Student: The target is a DUF5615 domain-containing protein from Bacteria, and the binder is an antibody Fv, with a heavy chain (HC) and a light chain (LC).
Target sequence: MDKVKIYTDEDLAIAISRALRLRGFKAYTTIEQGRSNSSDEEQIEYATSIGAVLLTHNVQDFPRIHYEFMRRGEHHCGIIIAKQVSVGEIVRSFLHLASTLSAEDMEDRLEYLSNW
Starting Fv, HC then LC: VH: EVQLQESGPSLVKPSQTLSLTCSVTGDSITTGYWNWIRKFPGNKLEYMGYIQSSGFTLYNPSLESRISITRDTSKNQYYLQLNSVTTEDTATYFCARGRRFSSIDYWGQGTTLTVSS VL: QAVVTQESALTTSPGETVTLTCRSSTGAITDGQVINWVQEKPDHLFTGLIGGTSRRVPGVPARFSGSLIGDKAALTITGAQTEDEAIYFCALWYDGAWVFGGGTKLTVL

Predicted structure:
Amino acid sequence: MDKVKIYTDEDLAIAISRALRLRGFKAYTTIEQGRSNSSDEEQIEYATSIGAVLLTHNVQDFPRIHYEFMRRGEHHCGIIIAKQVSVGEIVRSFLHLASTLSAEDMEDRLEYLSNW
Amino acid sequence: EVQLQESGPSLVKPSQTLSLTCSVTGDSITTGYWNWIRKFPGNKLEYMGYIQSSGFTLYNPSLESRISITRDTSKNQYYLQLNSVTTEDTATYFCARGRRFSSIDYWGQGTTLTVSS
Amino acid sequence: QAVVTQESALTTSPGETVTLTCRSSTGAITDGQVINWVQEKPDHLFTGLIGGTSRRVPGVPARFSGSLIGDKAALTITGAQTEDEAIYFCALWYDGAWVFGGGTKLTVL
Repeated sequence: MDKVKIYTDEDLAIAISRALRLRGFKAYTTIEQGRSNSSDEEQIEYATSIGAVLLTHNVQDFPRIHYEFMRRGEHHCGIIIAKQVSVGEIVRSFLHLASTLSAEDMEDRLEYLSNW
Repeated sequence: EVQLQESGPSLVKPSQTLSLTCSVTGDSITTGYWNWIRKFPGNKLEYMGYIQSSGFTLYNPSLESRISITRDTSKNQYYLQLNSVTTEDTATYFCARGRRFSSIDYWGQGTTLTVSS
Repeated sequence: QAVVTQESALTTSPGETVTLTCRSSTGAITDGQVINWVQEKPDHLFTGLIGGTSRRVPGVPARFSGSLIGDKAALTITGAQTEDEAIYFCALWYDGAWVFGGGTKLTVL
């Protein structure tokens, strides 16, 4: 069972991706990939093209985008919604989620870190 | 060995709510996609909807006004409610596991539910 | 709204190759669409065969394969066996639901 790979949007603190890398996760950021001007749909499409779960603070748009993807039969590798809380809290909740869910488990799935 | 088993009443009166339970053994409903499908007299299948293990639901638009799929992860069960039933809702109801677009791999044995006065 | 059409019945013999087809009223079935195939045996014994148009469910015999042929999805049974006598349904994901065909009754004589 493969661990989740992470793609963060531009609103997440870089410290989050660094902390996840120190814990052995493959993490990519929007800035590092040169995609800061991409739309929300382009961001999830890119994350999917590299097999990564999208981690975002965008609590409004991505739940709607997820619903639309599911209705249209479109695929993504997963979406994780994080509230704007401390880096430590986000990382702790993510590690709990990732210890339970594999990359395969996250396919076409929307999760909220506040539940972890 | 994943197994799904439907349970509930075999007879419901028109205008009432149909309620069914799917009990899952050999797998956890906290992963995967958990479906309801029904088969009408005359062998026509209709997809009803799913609950994703996260709690997200997606329903067939034709049923969206009447259907609810819920779960209880502590019991490893998920549920179907269909409101305002008519005799046209008489069918065999199946629960089934799948990954949303990969497969619908394990099916329950089905439970026949009749809507009649 | 989509209508999915299948052959109503086909007959084959043990050892023969038979192909079941699945057509959509919405147009040609392409790589961007998803097809599932399921088998029904008596009494209401459903098992999944193919997901994602061509991916065999684990444990399904290798004689079953899924593909696209022309405008249609196809289920091919290479070397049919007597236990393959069943009803086969295809399903297409459309606008929030699996749309099932009417099923093909396969007889193996």
Where does it sit on the target?

Tutor: Across a helix, H66 to R72, with the loop after it (G73, E74), and across a strand, R109 to E111, with the acidic residues E104, E107 and D108 nearby. HC loops 1 and 2 cover the strand and part of the helix. HC loop 3 and LC loop 3 work around the helix end. Residues are numbered sequentially along each chain. The structures are computed, not measured, and so is every effect on binding, judged from how a structure prediction model scores the interface.

Student: Start with LC loop 3. What does G to L at position 96 do?

Tutor: It is predicted to destabilize the complex strongly, so the parent stays. In the parent, LC G96 pairs backbone to backbone with the target's R71. With L96 the model settles on no trustworthy pose, so there are no new contacts to read. Probably a side chain is too bulky where glycine has none.

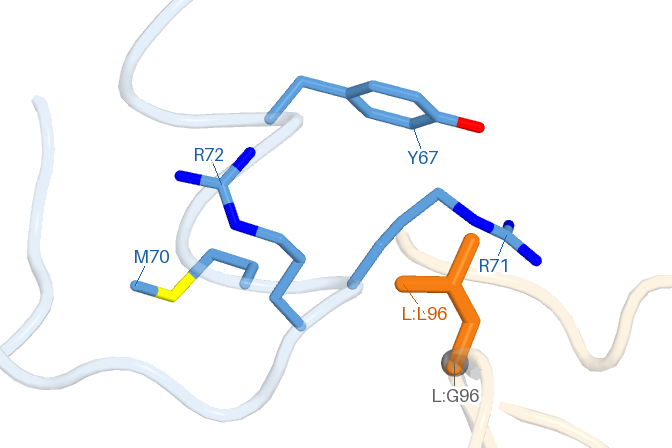
LC G96L laid onto the parent's pose, with the old side chain gray, the new one orange and the target's Y67, M70, R71 and R72 blue. Here and below, any dashes link polar atoms that lie close in one sampled model; the description keeps to bonds found in a majority of the models.

Student: And F to Y at position 56, in HC loop 2?

Tutor: Computed binding goes down sharply, and the edit is dropped. HC F56 packs against the target's H66, Y67 and M70. Y56 differs only by a hydroxyl, yet the predicted pose falls apart. A likely reason is that the added polar group sits poorly in a contact built on packing.

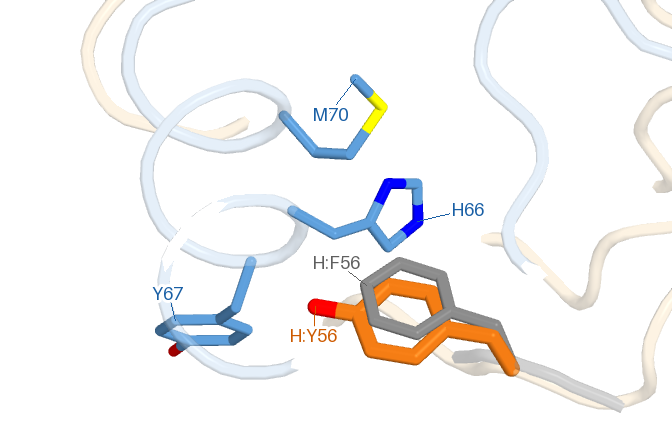
HC F56Y laid onto the parent's pose, with the target's H66, Y67 and M70.

Student: Back to LC loop 3: W to L at position 93?

Tutor: This variant is expected to be a much weaker binder, and the parent is kept. The side chain of LC W93 hydrogen-bonds to the backbone of the target's M70 and R71, and packs on G73. Leucine is smaller and cannot hydrogen-bond through its side chain, which may be why no reliable pose comes back.

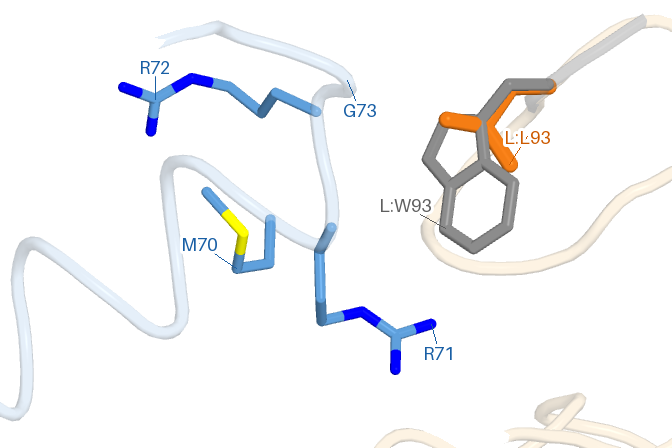
LC W93L laid onto the parent's pose, with the target's M70, R71, R72 and G73.

Student: Next, two edits together in HC loop 2: Q to V at position 52 and S to W at position 53.

Tutor: The pair is predicted to be very harmful, and neither edit is carried forward. In the parent, HC Q52 hydrogen-bonds to the backbone of the target's D108 and packs on R109, while HC S53 hydrogen-bonds to R109. The variant has no dependable pose. Both new side chains give up polar groups that the parent uses, a plausible cause, but the two effects can't be separated.

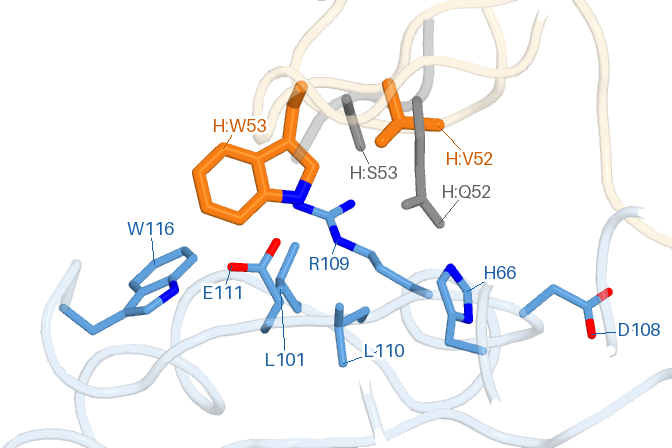
HC Q52V and S53W laid onto the parent's pose, with the target's H66, L101, D108, R109, L110, E111 and W116.

Student: Another pair: T to I at position 31 in HC loop 1, and F to L at position 101 in HC loop 3?

Tutor: Together they are predicted to stabilize the complex, and this variant becomes the parent. HC T31 packs on the target's D105; I31 keeps that and also reaches the target's L101. HC F101 packs on G73, whereas its replacement makes only slight contact with M70 and D108. Nearby, HC R100 gains a salt bridge with E104. The larger greasy surface of I31 may help, but nothing here isolates either edit.

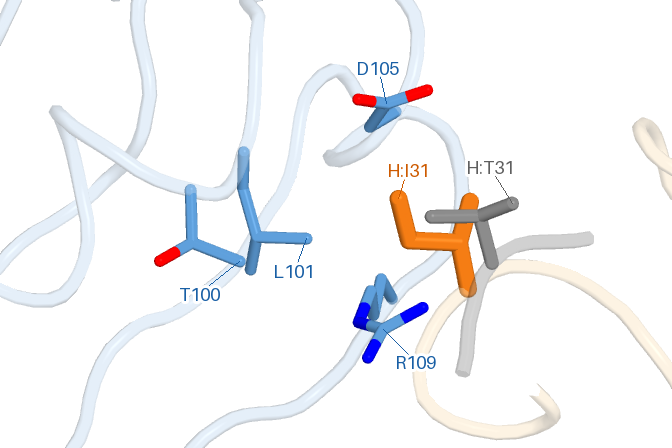
HC T31I, with the target's T100, L101, D105 and R109.

Student: Now S to D at position 54, in HC loop 2?

Tutor: Predicted to be very harmful, so the parent is unchanged. The side chain of HC S54 hydrogen-bonds to the backbone of the target's L110, and the residue packs on E111. With D54 the model finds no convincing pose. Placing a negative charge beside the acidic E111 is a likely problem.

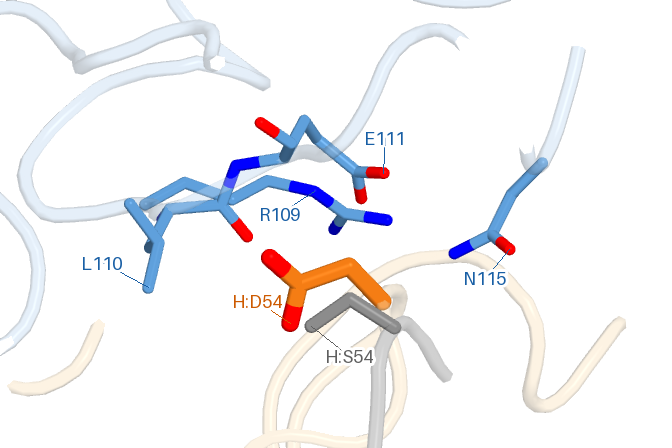
HC S54D laid onto the parent's pose, with the target's R109, L110, E111 and N115.

Student: What about S to A at the same position?

Tutor: Computed binding goes down here too, plainly but less drastically, and the edit is not kept. A54 loses the hydrogen bond to L110 and packs on the target's Y112 instead. HC Q52 and S53 pick up hydrogen bonds to the backbone of L110 and to E111, and HC P61 packs on R71. Against that, HC T30 loses its backbone hydrogen bond to R109, I31 its packing on D105, and F56 its packing on M70. The missing hydroxyl probably matters.

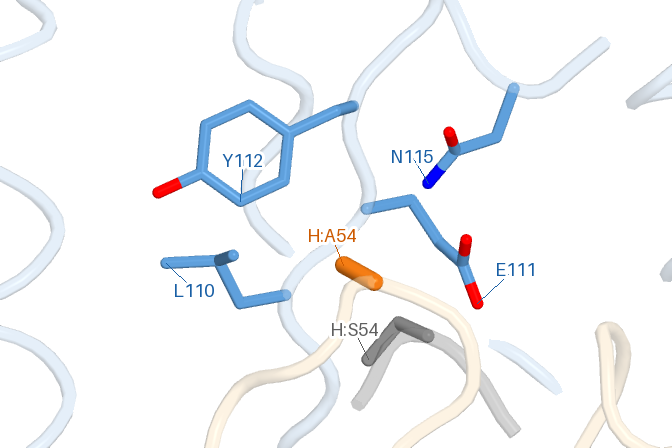
HC S54A, with the target's L110, E111, Y112 and N115.

Student: Then L to T at position 58 in HC loop 2, with D to F at position 95 in LC loop 3?

Tutor: The pair is expected to be a far weaker binder, and the parent stands. HC L58 packs on the target's Y67, M70 and R71. LC D95 holds R71 through backbone hydrogen bonds and a salt bridge. No usable pose emerges for the variant. One edit trims greasy surface and the other removes a charge, so either could be to blame, or both.

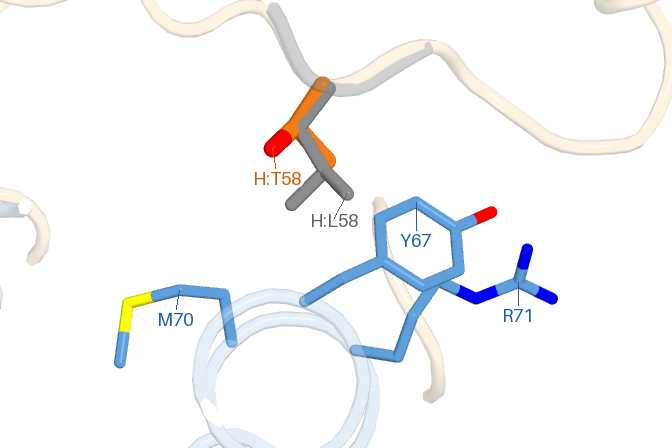
HC L58T laid onto the parent's pose, with the target's Y67, M70 and R71.

Student: T to I at position 30, in HC loop 1?

Tutor: This edit is predicted to be helpful, and it joins the parent. The listed contact is the same before and after: a hydrogen bond from the backbone of HC residue 30 to the target's R109. The contacts therefore don't explain the gain.

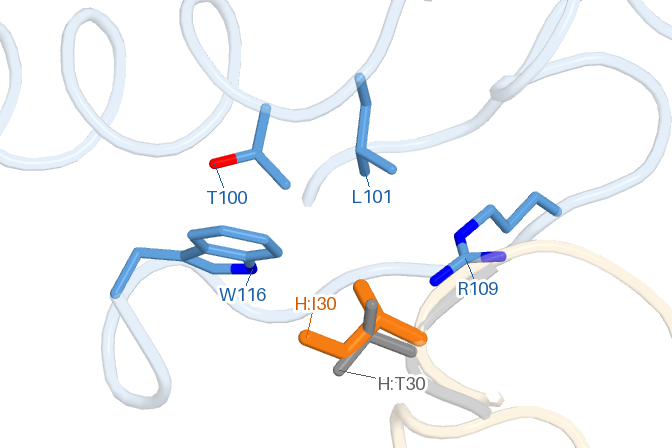
HC T30I, with the target's T100, L101, R109 and W116.

Student: Return to LC position 96, this time G to R?

Tutor: Computed binding drops severely, and glycine stays. R96 keeps the backbone pairing with the target's R71 and packs on it as well. HC Q52 gains a hydrogen bond to the backbone of D108, but the neighboring LC D95 loses a backbone hydrogen bond to R71. As with leucine, the likely trouble is any sizable side chain at this spot.

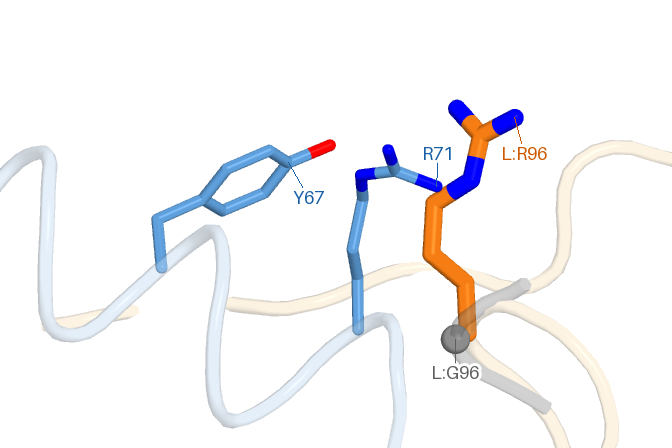
LC G96R, with the target's Y67 and R71.

Student: Two more in HC loop 2: Y to H at position 50 and Q to K at position 52?

Tutor: They are predicted to destabilize the complex badly, so both are left out. HC Y50 only grazes the target's M70, while Q52 packs on R109. The variant yields no pose worth trusting. K52 would bring a positive charge up to the positive R109, a reasonable suspect, though the edits came as a pair.

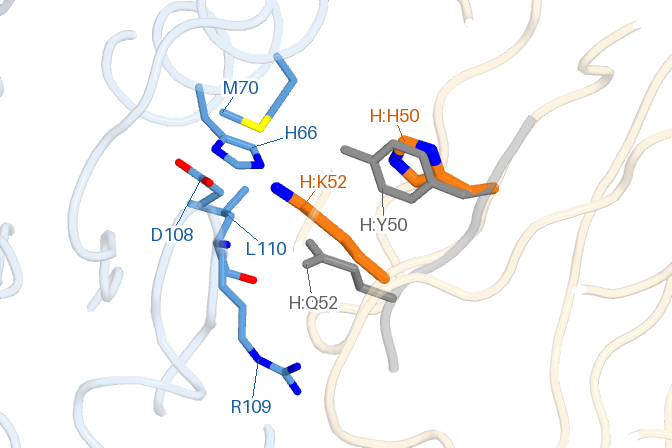
HC Y50H and Q52K laid onto the parent's pose, with the target's H66, M70, D108, R109 and L110.

Student: V to R at position 34, in LC loop 1?

Tutor: The variant is expected to be a stronger binder, and it becomes the parent. LC V34 scarcely meets the target's G73. R34 packs on G73, hydrogen-bonds to the backbone of G73 and E74, and forms a salt bridge with D108. HC L101 now packs on D108 too. A positive charge near an acidic residue is the natural explanation.

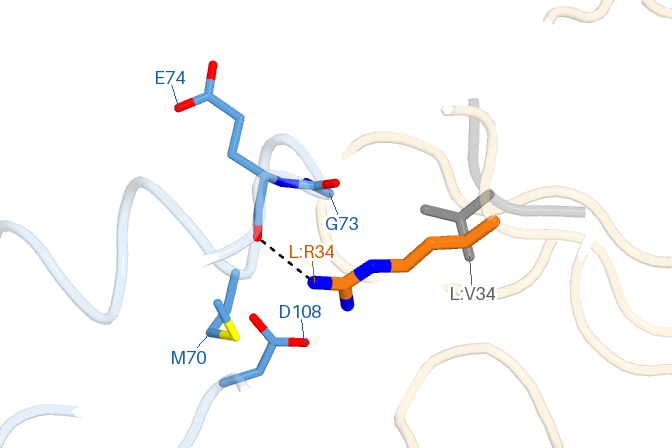
LC V34R, with the target's M70, G73, E74 and D108.

Student: L to F at HC position 58?

Tutor: It is predicted to be very harmful, and leucine remains. F58 still packs on the target's Y67, M70 and R71. The losses lie elsewhere: HC F56 leaves M70, HC L101 leaves D108, and LC D95 loses its backbone pairing with R71. The bulkier ring may push its surroundings out of place.

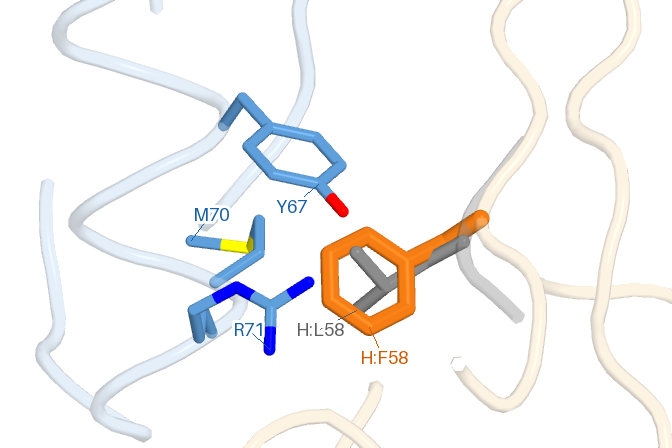
HC L58F, with the target's Y67, M70 and R71.

Student: And D to N at LC position 95?

Tutor: Predicted to be harmless: computed binding is about level, so the parent is retained. D95 has backbone hydrogen bonds and a salt bridge to the target's R71; N95 keeps just a side-chain hydrogen bond to it. HC R100 gains packing on E104, while HC L101 loses D108. The contacts alone would suggest a loss, so they don't account for the tie.

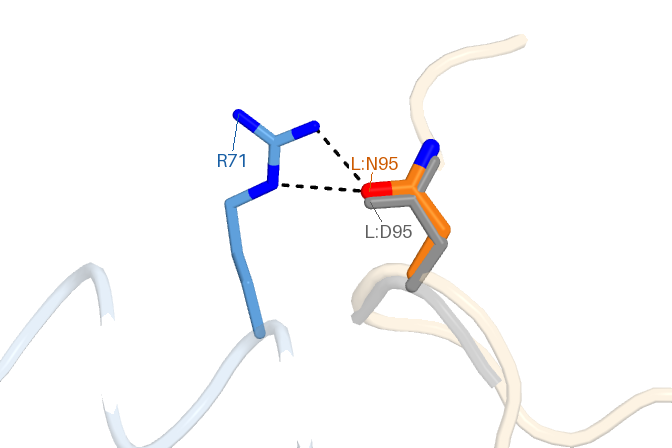
LC D95N, with the target's R71.

Student: Which design ends up best?

Tutor: The parent carrying HC T30I, T31I and F101L plus LC V34R. It is predicted to bind far better than the start, though whether it really binds is unknown.
Final Fv, HC then LC: VH: EVQLQESGPSLVKPSQTLSLTCSVTGDSIIIGYWNWIRKFPGNKLEYMGYIQSSGFTLYNPSLESRISITRDTSKNQYYLQLNSVTTEDTATYFCARGRRLSSIDYWGQGTTLTVSS VL: QAVVTQESALTTSPGETVTLTCRSSTGAITDGQRINWVQEKPDHLFTGLIGGTSRRVPGVPARFSGSLIGDKAALTITGAQTEDEAIYFCALWYDGAWVFGGGTKLTVL

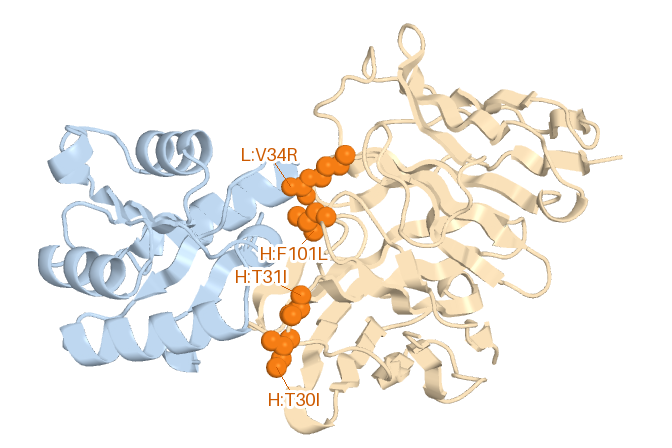
The whole final complex, target pale blue and binder pale orange, with the side chains that differ from the start as orange spheres.

Student: So what does this target want from a binder?

Tutor: Over the helix, the predictions favor F at HC 56 and L at HC 58 against Y67 and M70; a hydroxyl on the first or a larger ring at the second is costly. At the helix end they favor W at LC 93 and glycine at LC 96, where both larger side chains fail. LC 95 tolerates D or N beside R71; F was tried only alongside another edit.

Along the strand, they favor a small hydroxyl side chain at HC 54, with neither a negative charge nor a plain methyl. Keeping Q52 and S53 looks prudent, but their replacements were only tested in pairs. I at HC 30 is favored, and so is I31 together with L101, without saying which of those two matters.

Finally, the acidic patch of E104, D105, E107 and D108 suits positive side chains: R34 on the LC is the clearest case, and HC R99 and R100 form salt bridges there in the final model, though neither was varied.